# Reading a nanobody interface on acyl carrier protein

A phenylalanine on a helix, with acidic residues close around it and a hydrophobic patch alongside, marks this site on acyl carrier protein from Pseudomonadota. The binder is a nanobody (VHH). None of these designs was made or tested; every structure and binding effect is a prediction.

Target sequence: MSTLQTIQRMIGEQFELKLEDLVPDATLESLGLDSLSVIEFMFNIEDEFKIKLSNELLENIKTLQDVVNIIDKQVAEQHGKAE

Starting binder: QVQLVESGGGLVQAGGSLRLSCAASGRGFIYPRMGWYRQAPGKQRELVAAILYSGYPRYGDFVKGRFTISRGNAKNTVYLQMNSLSVEDTAVYYCAARAVPDGITIGSYGEVKQYWGQGTQVTVSS

Here is the predicted structure of the unmutated complex.
Amino acid sequence: MSTLQTIQRMIGEQFELKLEDLVPDATLESLGLDSLSVIEFMFNIEDEFKIKLSNELLENIKTLQDVVNIIDKQVAEQHGKAE
Amino acid sequence: QVQLVESGGGLVQAGGSLRLSCAASGRGFIYPRMGWYRQAPGKQRELVAAILYSGYPRYGDFVKGRFTISRGNAKNTVYLQMNSLSVEDTAVYYCAARAVPDGITIGSYGEVKQYWGQGTQVTVSS
Repeated sequence: MSTLQTIQRMIGEQFELKLEDLVPDATLESLGLDSLSVIEFMFNIEDEFKIKLSNELLENIKTLQDVVNIIDKQVAEQHGKAE
Repeated sequence: QVQLVESGGGLVQAGGSLRLSCAASGRGFIYPRMGWYRQAPGKQRELVAAILYSGYPRYGDFVKGRFTISRGNAKNTVYLQMNSLSVEDTAVYYCAARAVPDGITIGSYGEVKQYWGQGTQVTVSS
């Protein structure tokens, strides 16, 4: 299952959103996610992918594709280089 | 300052049930994630269950549908209903919470701090 497909499942389940609305260029704001919701979602991502995220990484996120790209980069960096 | 107070542990026979509770005491914080970890002698601490402020739960693989986590946001309290207990569930259970100060923004992610309770013993006898 791709990172995008996993994120679509997680968002859809966590926030009761339709898969058809979860296109890669959808903004988190357009999906109705406030700052608390985004923080909660990122905690779920950390648990799912076994990574640590920081606020610096999150400051540039606008779309679902941005989330996917950050996850893929952090998985590669932390699982291949993690202490 | 945040403090976590656990209750509900104790001795139970295999097949039995226990309900754990944990209340966070700290004004001016929101708790985006609360949960339970456990540690048996000679083992590493492992996630049992976590629940987001929204109520979305996550469980460790060993739970296999036996436990249910819930929370009451008005009192910042998290609960763990543990059913079908076995000897392998014997451990110290620790409440855990991630806290952020009031005024949540995306930048608040960098201010998240994890807090731990003192632990409550759960002992399952055969």

Numbering runs sequentially along each chain and follows no antibody scheme. In the starting model, that phenylalanine, target Phe43, is surrounded by binder Pro32, Arg33, Arg98, Tyr109 and Val112. Each candidate is built on the running best, initially the starting binder, and compared with it.

## Candidate 1

Q: How would you characterise the impact of R98M on the bound state?

A: The bound state is predicted to be destabilised. Binder Arg98, in CDR3, rests against target Phe43 and forms a salt bridge with target Glu46. The methionine variant cannot be placed reliably, but losing a positive charge beside this acidic surface is a plausible cause. Arg98 stays.

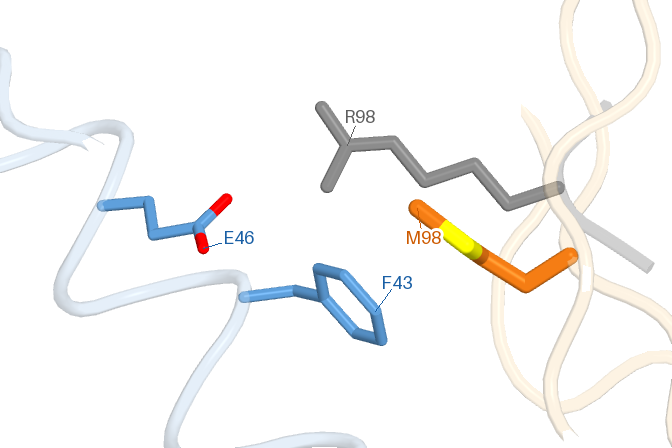
R98M, with the old side chain in gray, the new one in orange, and target Phe43 and Glu46 in blue. In every panel, a dashed line is a polar contact in that particular model; the text follows the consensus of the predictions, so the two can differ.

## Candidate 2

Q: Would the R33V variant be expected to bind less well than the running best?

A: No, comparable binding is expected. In CDR1, valine keeps the arginine's contact with target Phe43 but gives up its salt bridge to target Asp47. The pose shifts: binder Leu47 and Ala50 reach Phe43 as binder Pro32 leaves it, and hydrogen bonds to target Glu13 and Glu40 disappear. The new packing may offset the losses. The change is not adopted.

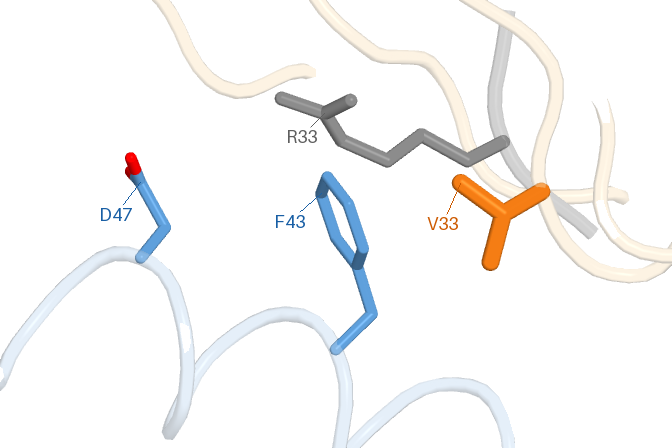
R33V beside target Phe43 and Asp47.

## Candidate 3

Q: Should I prioritize S54F when choosing which binders to make?

A: No, deprioritize it; predicted binding falls. Binder Ser54, in CDR2, hydrogen-bonds to target Glu40 through both backbone and side chain. The variant has no dependable pose, though a bulky nonpolar ring probably fits poorly against that carboxylate. The serine stays.

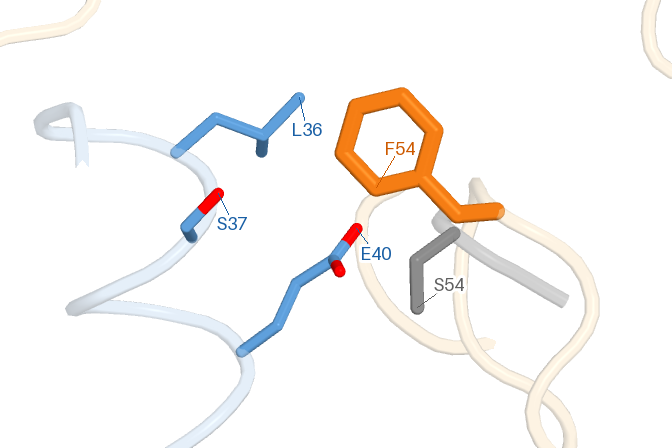
S54F near target Leu36, Ser37 and Glu40.

## Candidate 4

Q: Does Y53R/I104V/T105S/V112A weaken the interaction between binder and target?

A: Yes, it weakens the modelled interaction. In the running best, binder Tyr53 touches target Leu36, and its backbone hydrogen-bonds to target Glu40. In CDR3, Ile104 meets target Ser35 and Leu36, Thr105 grazes target Ser35 and Ile39, and Val112 meets target Phe43. The variant's placement is uncertain, and no single change can be blamed. The set is dropped.

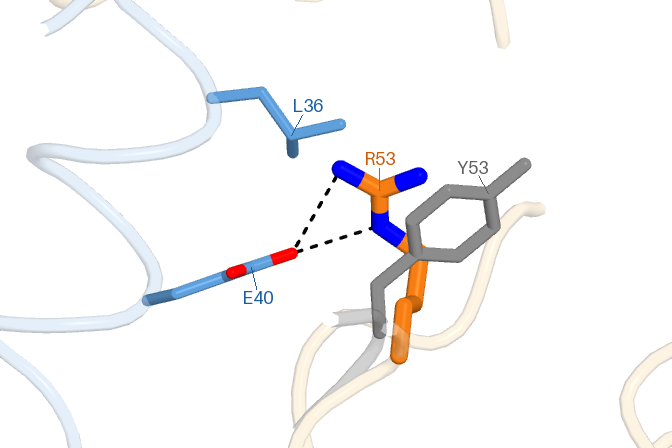
Y53R beside target Leu36 and Glu40.

## Candidate 5

Q: Is binding lost with Y109M?

A: Yes, computed binding declines. Binder Tyr109, in CDR3, nestles among target Ile39, Met42, Phe43, Leu53, Ser54, Asn55 and Leu58, and hydrogen-bonds to target Glu46. No trustworthy pose emerges for methionine, which presumably cannot replace a broad ring with a polar tip. Tyr109 stays.

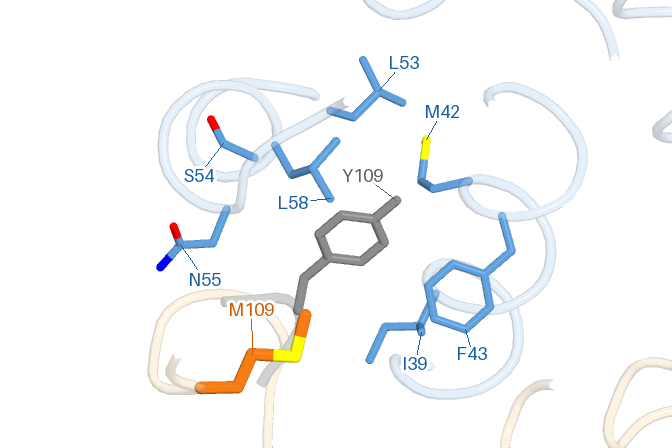
Y109M laid onto the earlier design's pose, among target residues including Ile39, Met42, Phe43 and Leu58.

## Candidate 6

Q: Is the L52T variant predicted to be the better binder here?

A: Yes, it is predicted better. Binder Leu52, in CDR2, lies against target Gln14 and Glu40, whereas threonine touches only Glu40. Elsewhere, binder Arg58 gains a salt bridge to target Asp47, and binder Ser54 loses its side-chain hydrogen bond to Glu40. A compact branched residue may let the loop settle more comfortably. L52T enters the running best.

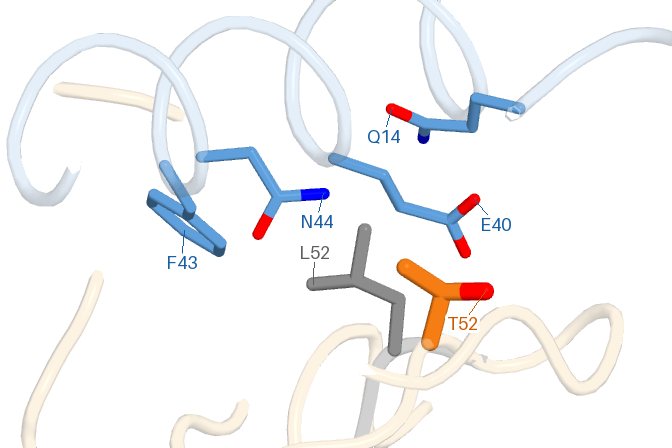
L52T with target Gln14, Glu40, Phe43 and Asn44.

## Candidate 7

Q: What does P32H do to the bound state?

A: It is predicted to destabilise it greatly. Binder Pro32, in CDR1, sits against target Leu36 and Phe43. Histidine is larger, more polar and less constraining to the backbone, so it may spoil either the fit or the loop's shape; its own contacts cannot be assigned. Pro32 stays.

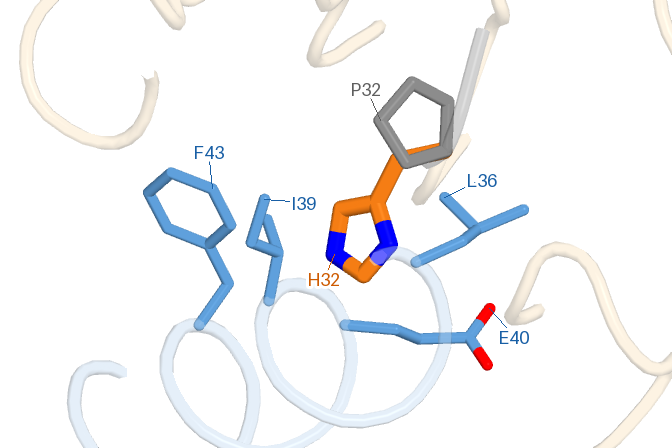
P32H near target Leu36, Ile39, Glu40 and Phe43.

## Candidate 8

Q: Is Y56N expected to bind less well than the running best?

A: Yes, far weaker binding is expected. Binder Tyr56, in CDR2, lies across target Glu13 and Gln14. The variant's pose is unresolved, but asparagine is probably too small to cover those long side chains as a ring does. The change is dropped.

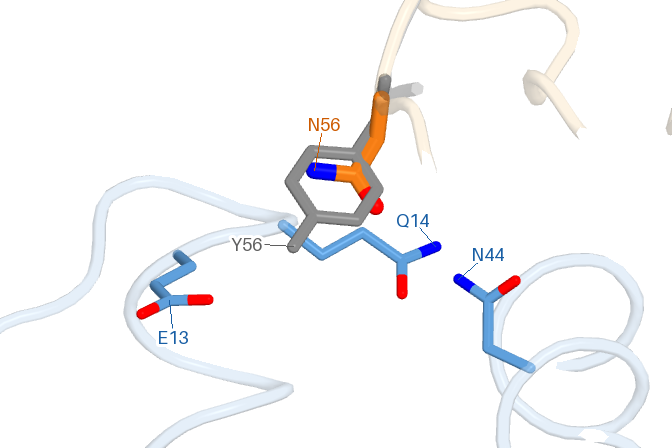
Y56N with target Glu13, Gln14 and Asn44.

## Candidate 9

Q: Should Y56T/R98E/I104Y/Y109L be high on my list to make?

A: No; predicted binding falls sharply. The set removes the binder's rings at 56, beside target Glu13 and Gln14, and at 109, in the hydrophobic patch. It also adds bulk near target Ser35 and Leu36 and puts a negative charge where binder Arg98 pairs with target Glu46. Any of these could hurt, and there is no reliable pose to inspect. None is kept.

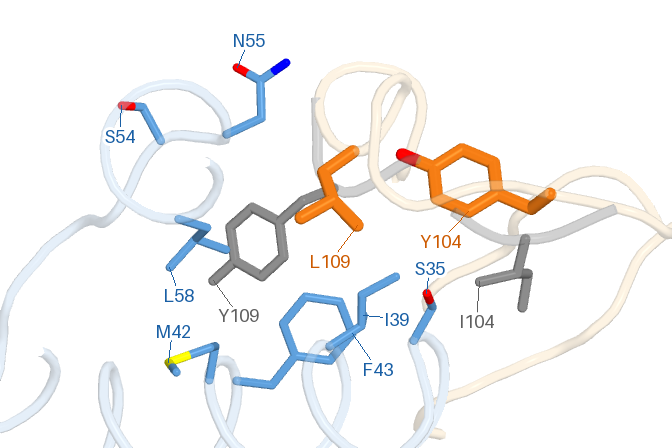
Y109L and I104Y laid onto the earlier design's pose, with target residues including Ser35, Ile39, Met42 and Phe43.

## Candidate 10

Q: Does T52N weaken the interaction?

A: Yes, the interaction is predicted to weaken. Binder Thr52 rests against target Glu40, while the asparagine variant cannot be positioned with confidence. Both residues are polar, which suggests that threonine's advantage involves its shape as well. Thr52 stays.

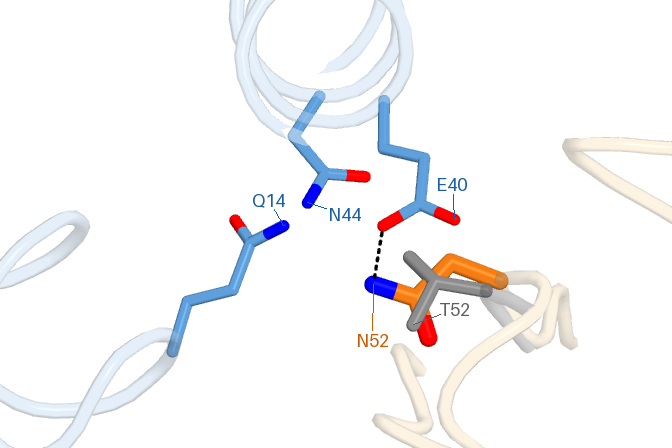
T52N near target Gln14, Glu40 and Asn44.

## Candidate 11

Q: Is binding lost with Y56L?

A: Yes, modelled binding declines steeply. Leucine replaces the binder ring that covers target Glu13 and Gln14, and no convincing pose results. Since leucine and asparagine both fare badly, the position seems to need a flat aromatic surface more than simple hydrophobicity. The change is dropped.

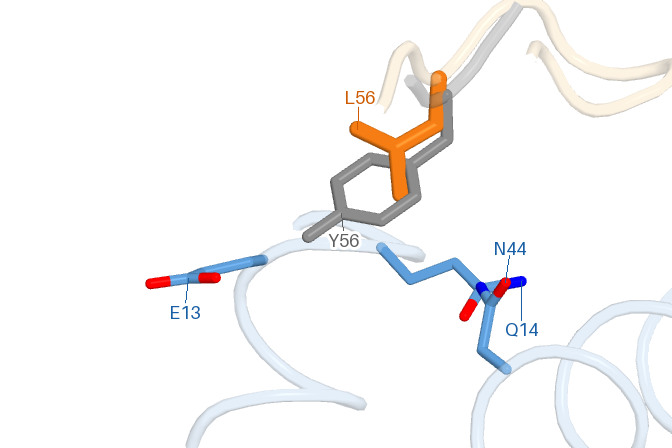
Y56L with target Glu13, Gln14 and Asn44.

## Candidate 12

Q: Is R33I predicted to give the better binder?

A: No, it is predicted worse. Isoleucine keeps contact with target Phe43 but forfeits the salt bridge to target Asp47. Binder Pro32 trades Phe43 for target Ile39, and binder Tyr109 leaves target Asn55, while binder Ile30 reaches target Leu36 and binder Ser54 regains its bond to target Glu40. Valine loses the same bridge at no clear cost in candidate 2, so the extra bulk or the different background may matter. Arg33 stays.

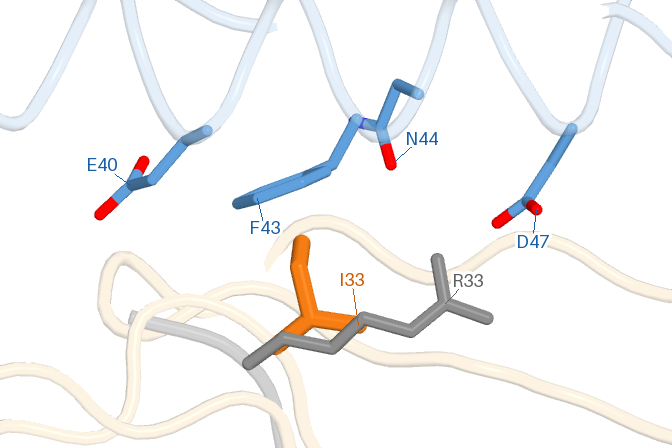
R33I among target Glu40, Phe43, Asn44 and Asp47.

## Candidate 13

Q: How would you characterise the effect of I104V on the bound state?

A: The computed bound state is stabilised. Valine, one carbon smaller, touches target Ser35 and Leu36 just as isoleucine does, so the contacts do not explain the gain. This change also appears in the unsuccessful candidate 4, showing how a group can hide a useful member. I104V is carried forward.

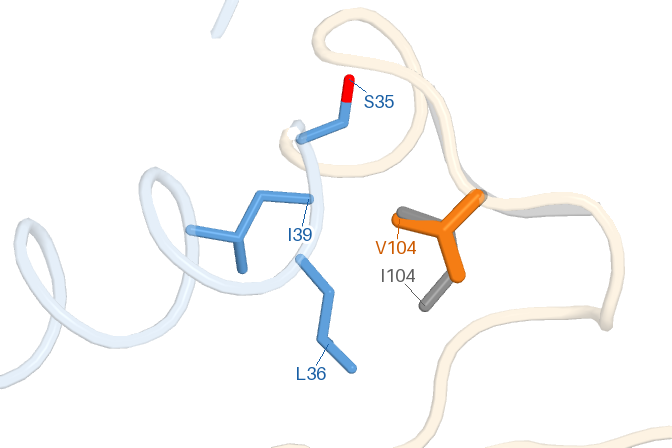
I104V beside target Ser35, Leu36 and Ile39.

## Candidate 14

Q: Would R98L/D102P/V104I/T105S be expected to bind less well than the running best?

A: Yes, much weaker binding is predicted. Binder Leu98 still touches target Phe43 but cannot form the salt bridge to target Glu46. Binder positions 104 and 105 keep their contacts, and 102 has no steady ones either way. Binder Pro32 and Arg33 both leave Phe43, and binder Tyr53 loses its backbone bond to target Glu40, although other hydrogen bonds form to target Glu13 and Glu40. The lost charge at 98 and the reversal of I104V are plausible contributors. The set is dropped.

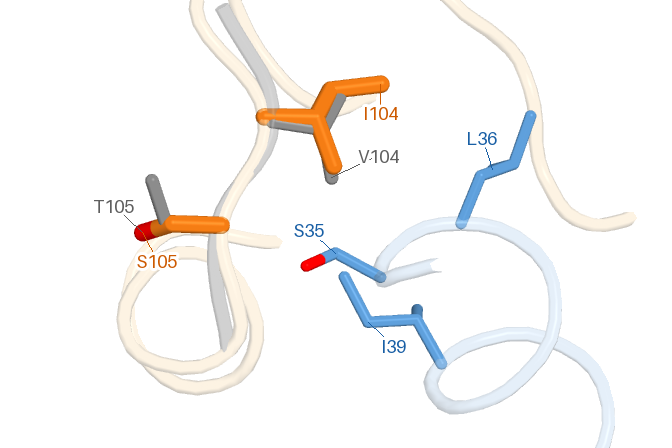
V104I and T105S near target Ser35, Leu36 and Ile39.

## Candidate 15

Q: Should I prioritize Y53I/Y56F/R58Y/R98K?

A: Yes, prioritize it; predicted binding rises. Binder Ile53 preserves the contact with target Leu36 and the backbone bond to target Glu40, and binder Phe56 still covers target Glu13 and Gln14. In CDR2, Tyr58 gives up the arginine's salt bridges to target Asp47 and Glu48, but lies against both and target Asn44, hydrogen-bonding to the backbone and side chain of Glu48.

Binder Lys98 retains a positive charge and the contact with target Phe43, without the bridge to target Glu46. Binder Arg33 gains a hydrogen bond to Asn44, and framework Leu47 reaches Asp47. The network around Tyr58 may help, but no change is isolated. All four are carried forward.

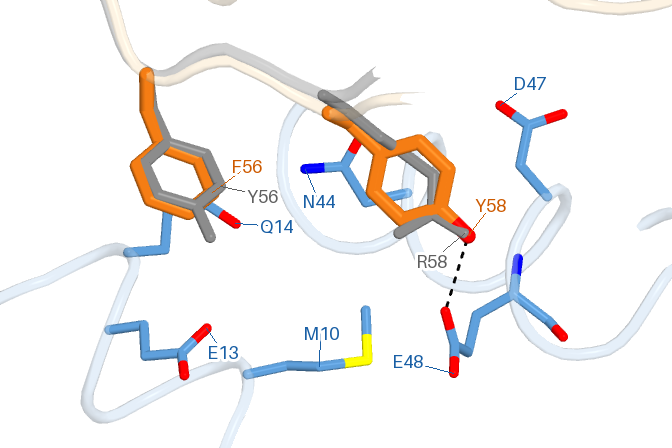
R58Y and Y56F with target Met10, Glu13, Gln14, Asn44, Asp47 and Glu48.

## Candidate 16

Q: Does Q114T weaken the interaction with the target?

A: Yes, it weakens the predicted interaction. Neither glutamine nor threonine at this CDR3 position touches the target consistently, so the contacts offer no explanation. Binder Gln114 stays.

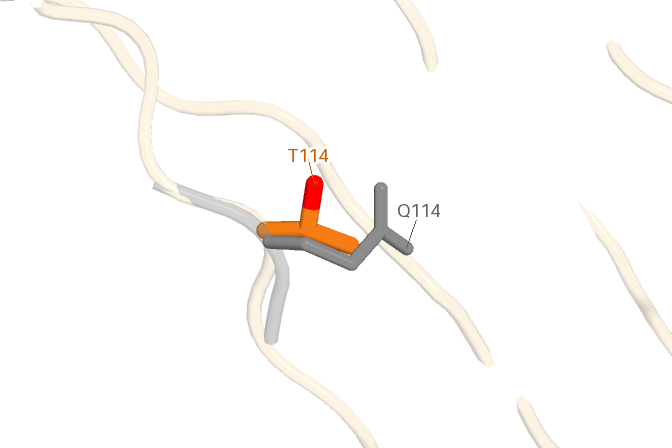
Q114T, with no target residue close enough to draw.

## Candidate 17

Q: Is binding lost with D102P?

A: No, a gain is predicted. Neither residue at this CDR3 position makes lasting contact with the target, so the cause is uncertain. Proline may stiffen the loop, or removing aspartate may ease repulsion from the acidic target. D102P is carried forward.

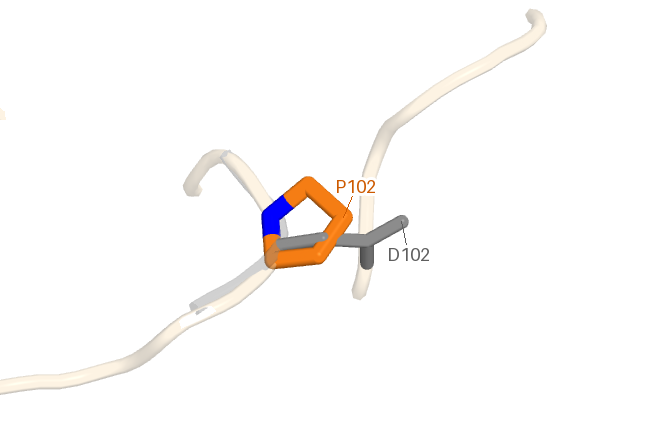
D102P, with no target residue near enough to show.

## The overall best design

Candidate 17 is the overall best. It carries L52T/Y53I/Y56F/R58Y/R98K/D102P/I104V, has a confidently modelled interface, and is predicted to bind far better than the starting binder.

Final sequence: QVQLVESGGGLVQAGGSLRLSCAASGRGFIYPRMGWYRQAPGKQRELVAAITISGFPYYGDFVKGRFTISRGNAKNTVYLQMNSLSVEDTAVYYCAAKAVPPGVTIGSYGEVKQYWGQGTQVTVSS

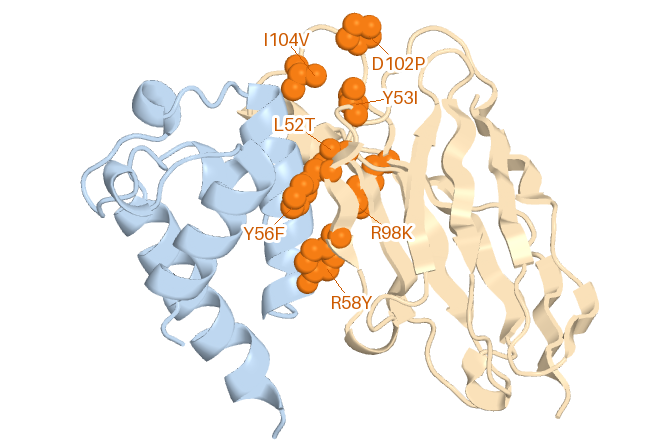
The whole final complex, with the target in pale blue, the binder in pale orange, and side chains that differ from the start as orange spheres.

## What this target wants from a binder

The predictions favor enclosing target Phe43 with binder Pro32, Arg33, Tyr109, Val112 and a positive residue at 98. Tyr109 also spans the hydrophobic patch and bonds to target Glu46, while Arg33 pairs with target Asp47. Near target Ser35 and Leu36, valine is preferred to isoleucine at binder position 104.

In CDR2, they favor compact threonine at 52 and small serine at 54 near target Glu40, and an aromatic ring at 56 over target Glu13 and Gln14. Binder Ile53, Phe56, Tyr58 and Lys98 are supported only as a group. Binder Pro102 and Gln114 are preferred despite lacking steady contacts.

The predictions argue against removing the binder's rings at 56 or 109, making 98 neutral or acidic, or introducing histidine at 32, isoleucine at 33, asparagine at 52 or phenylalanine at 54.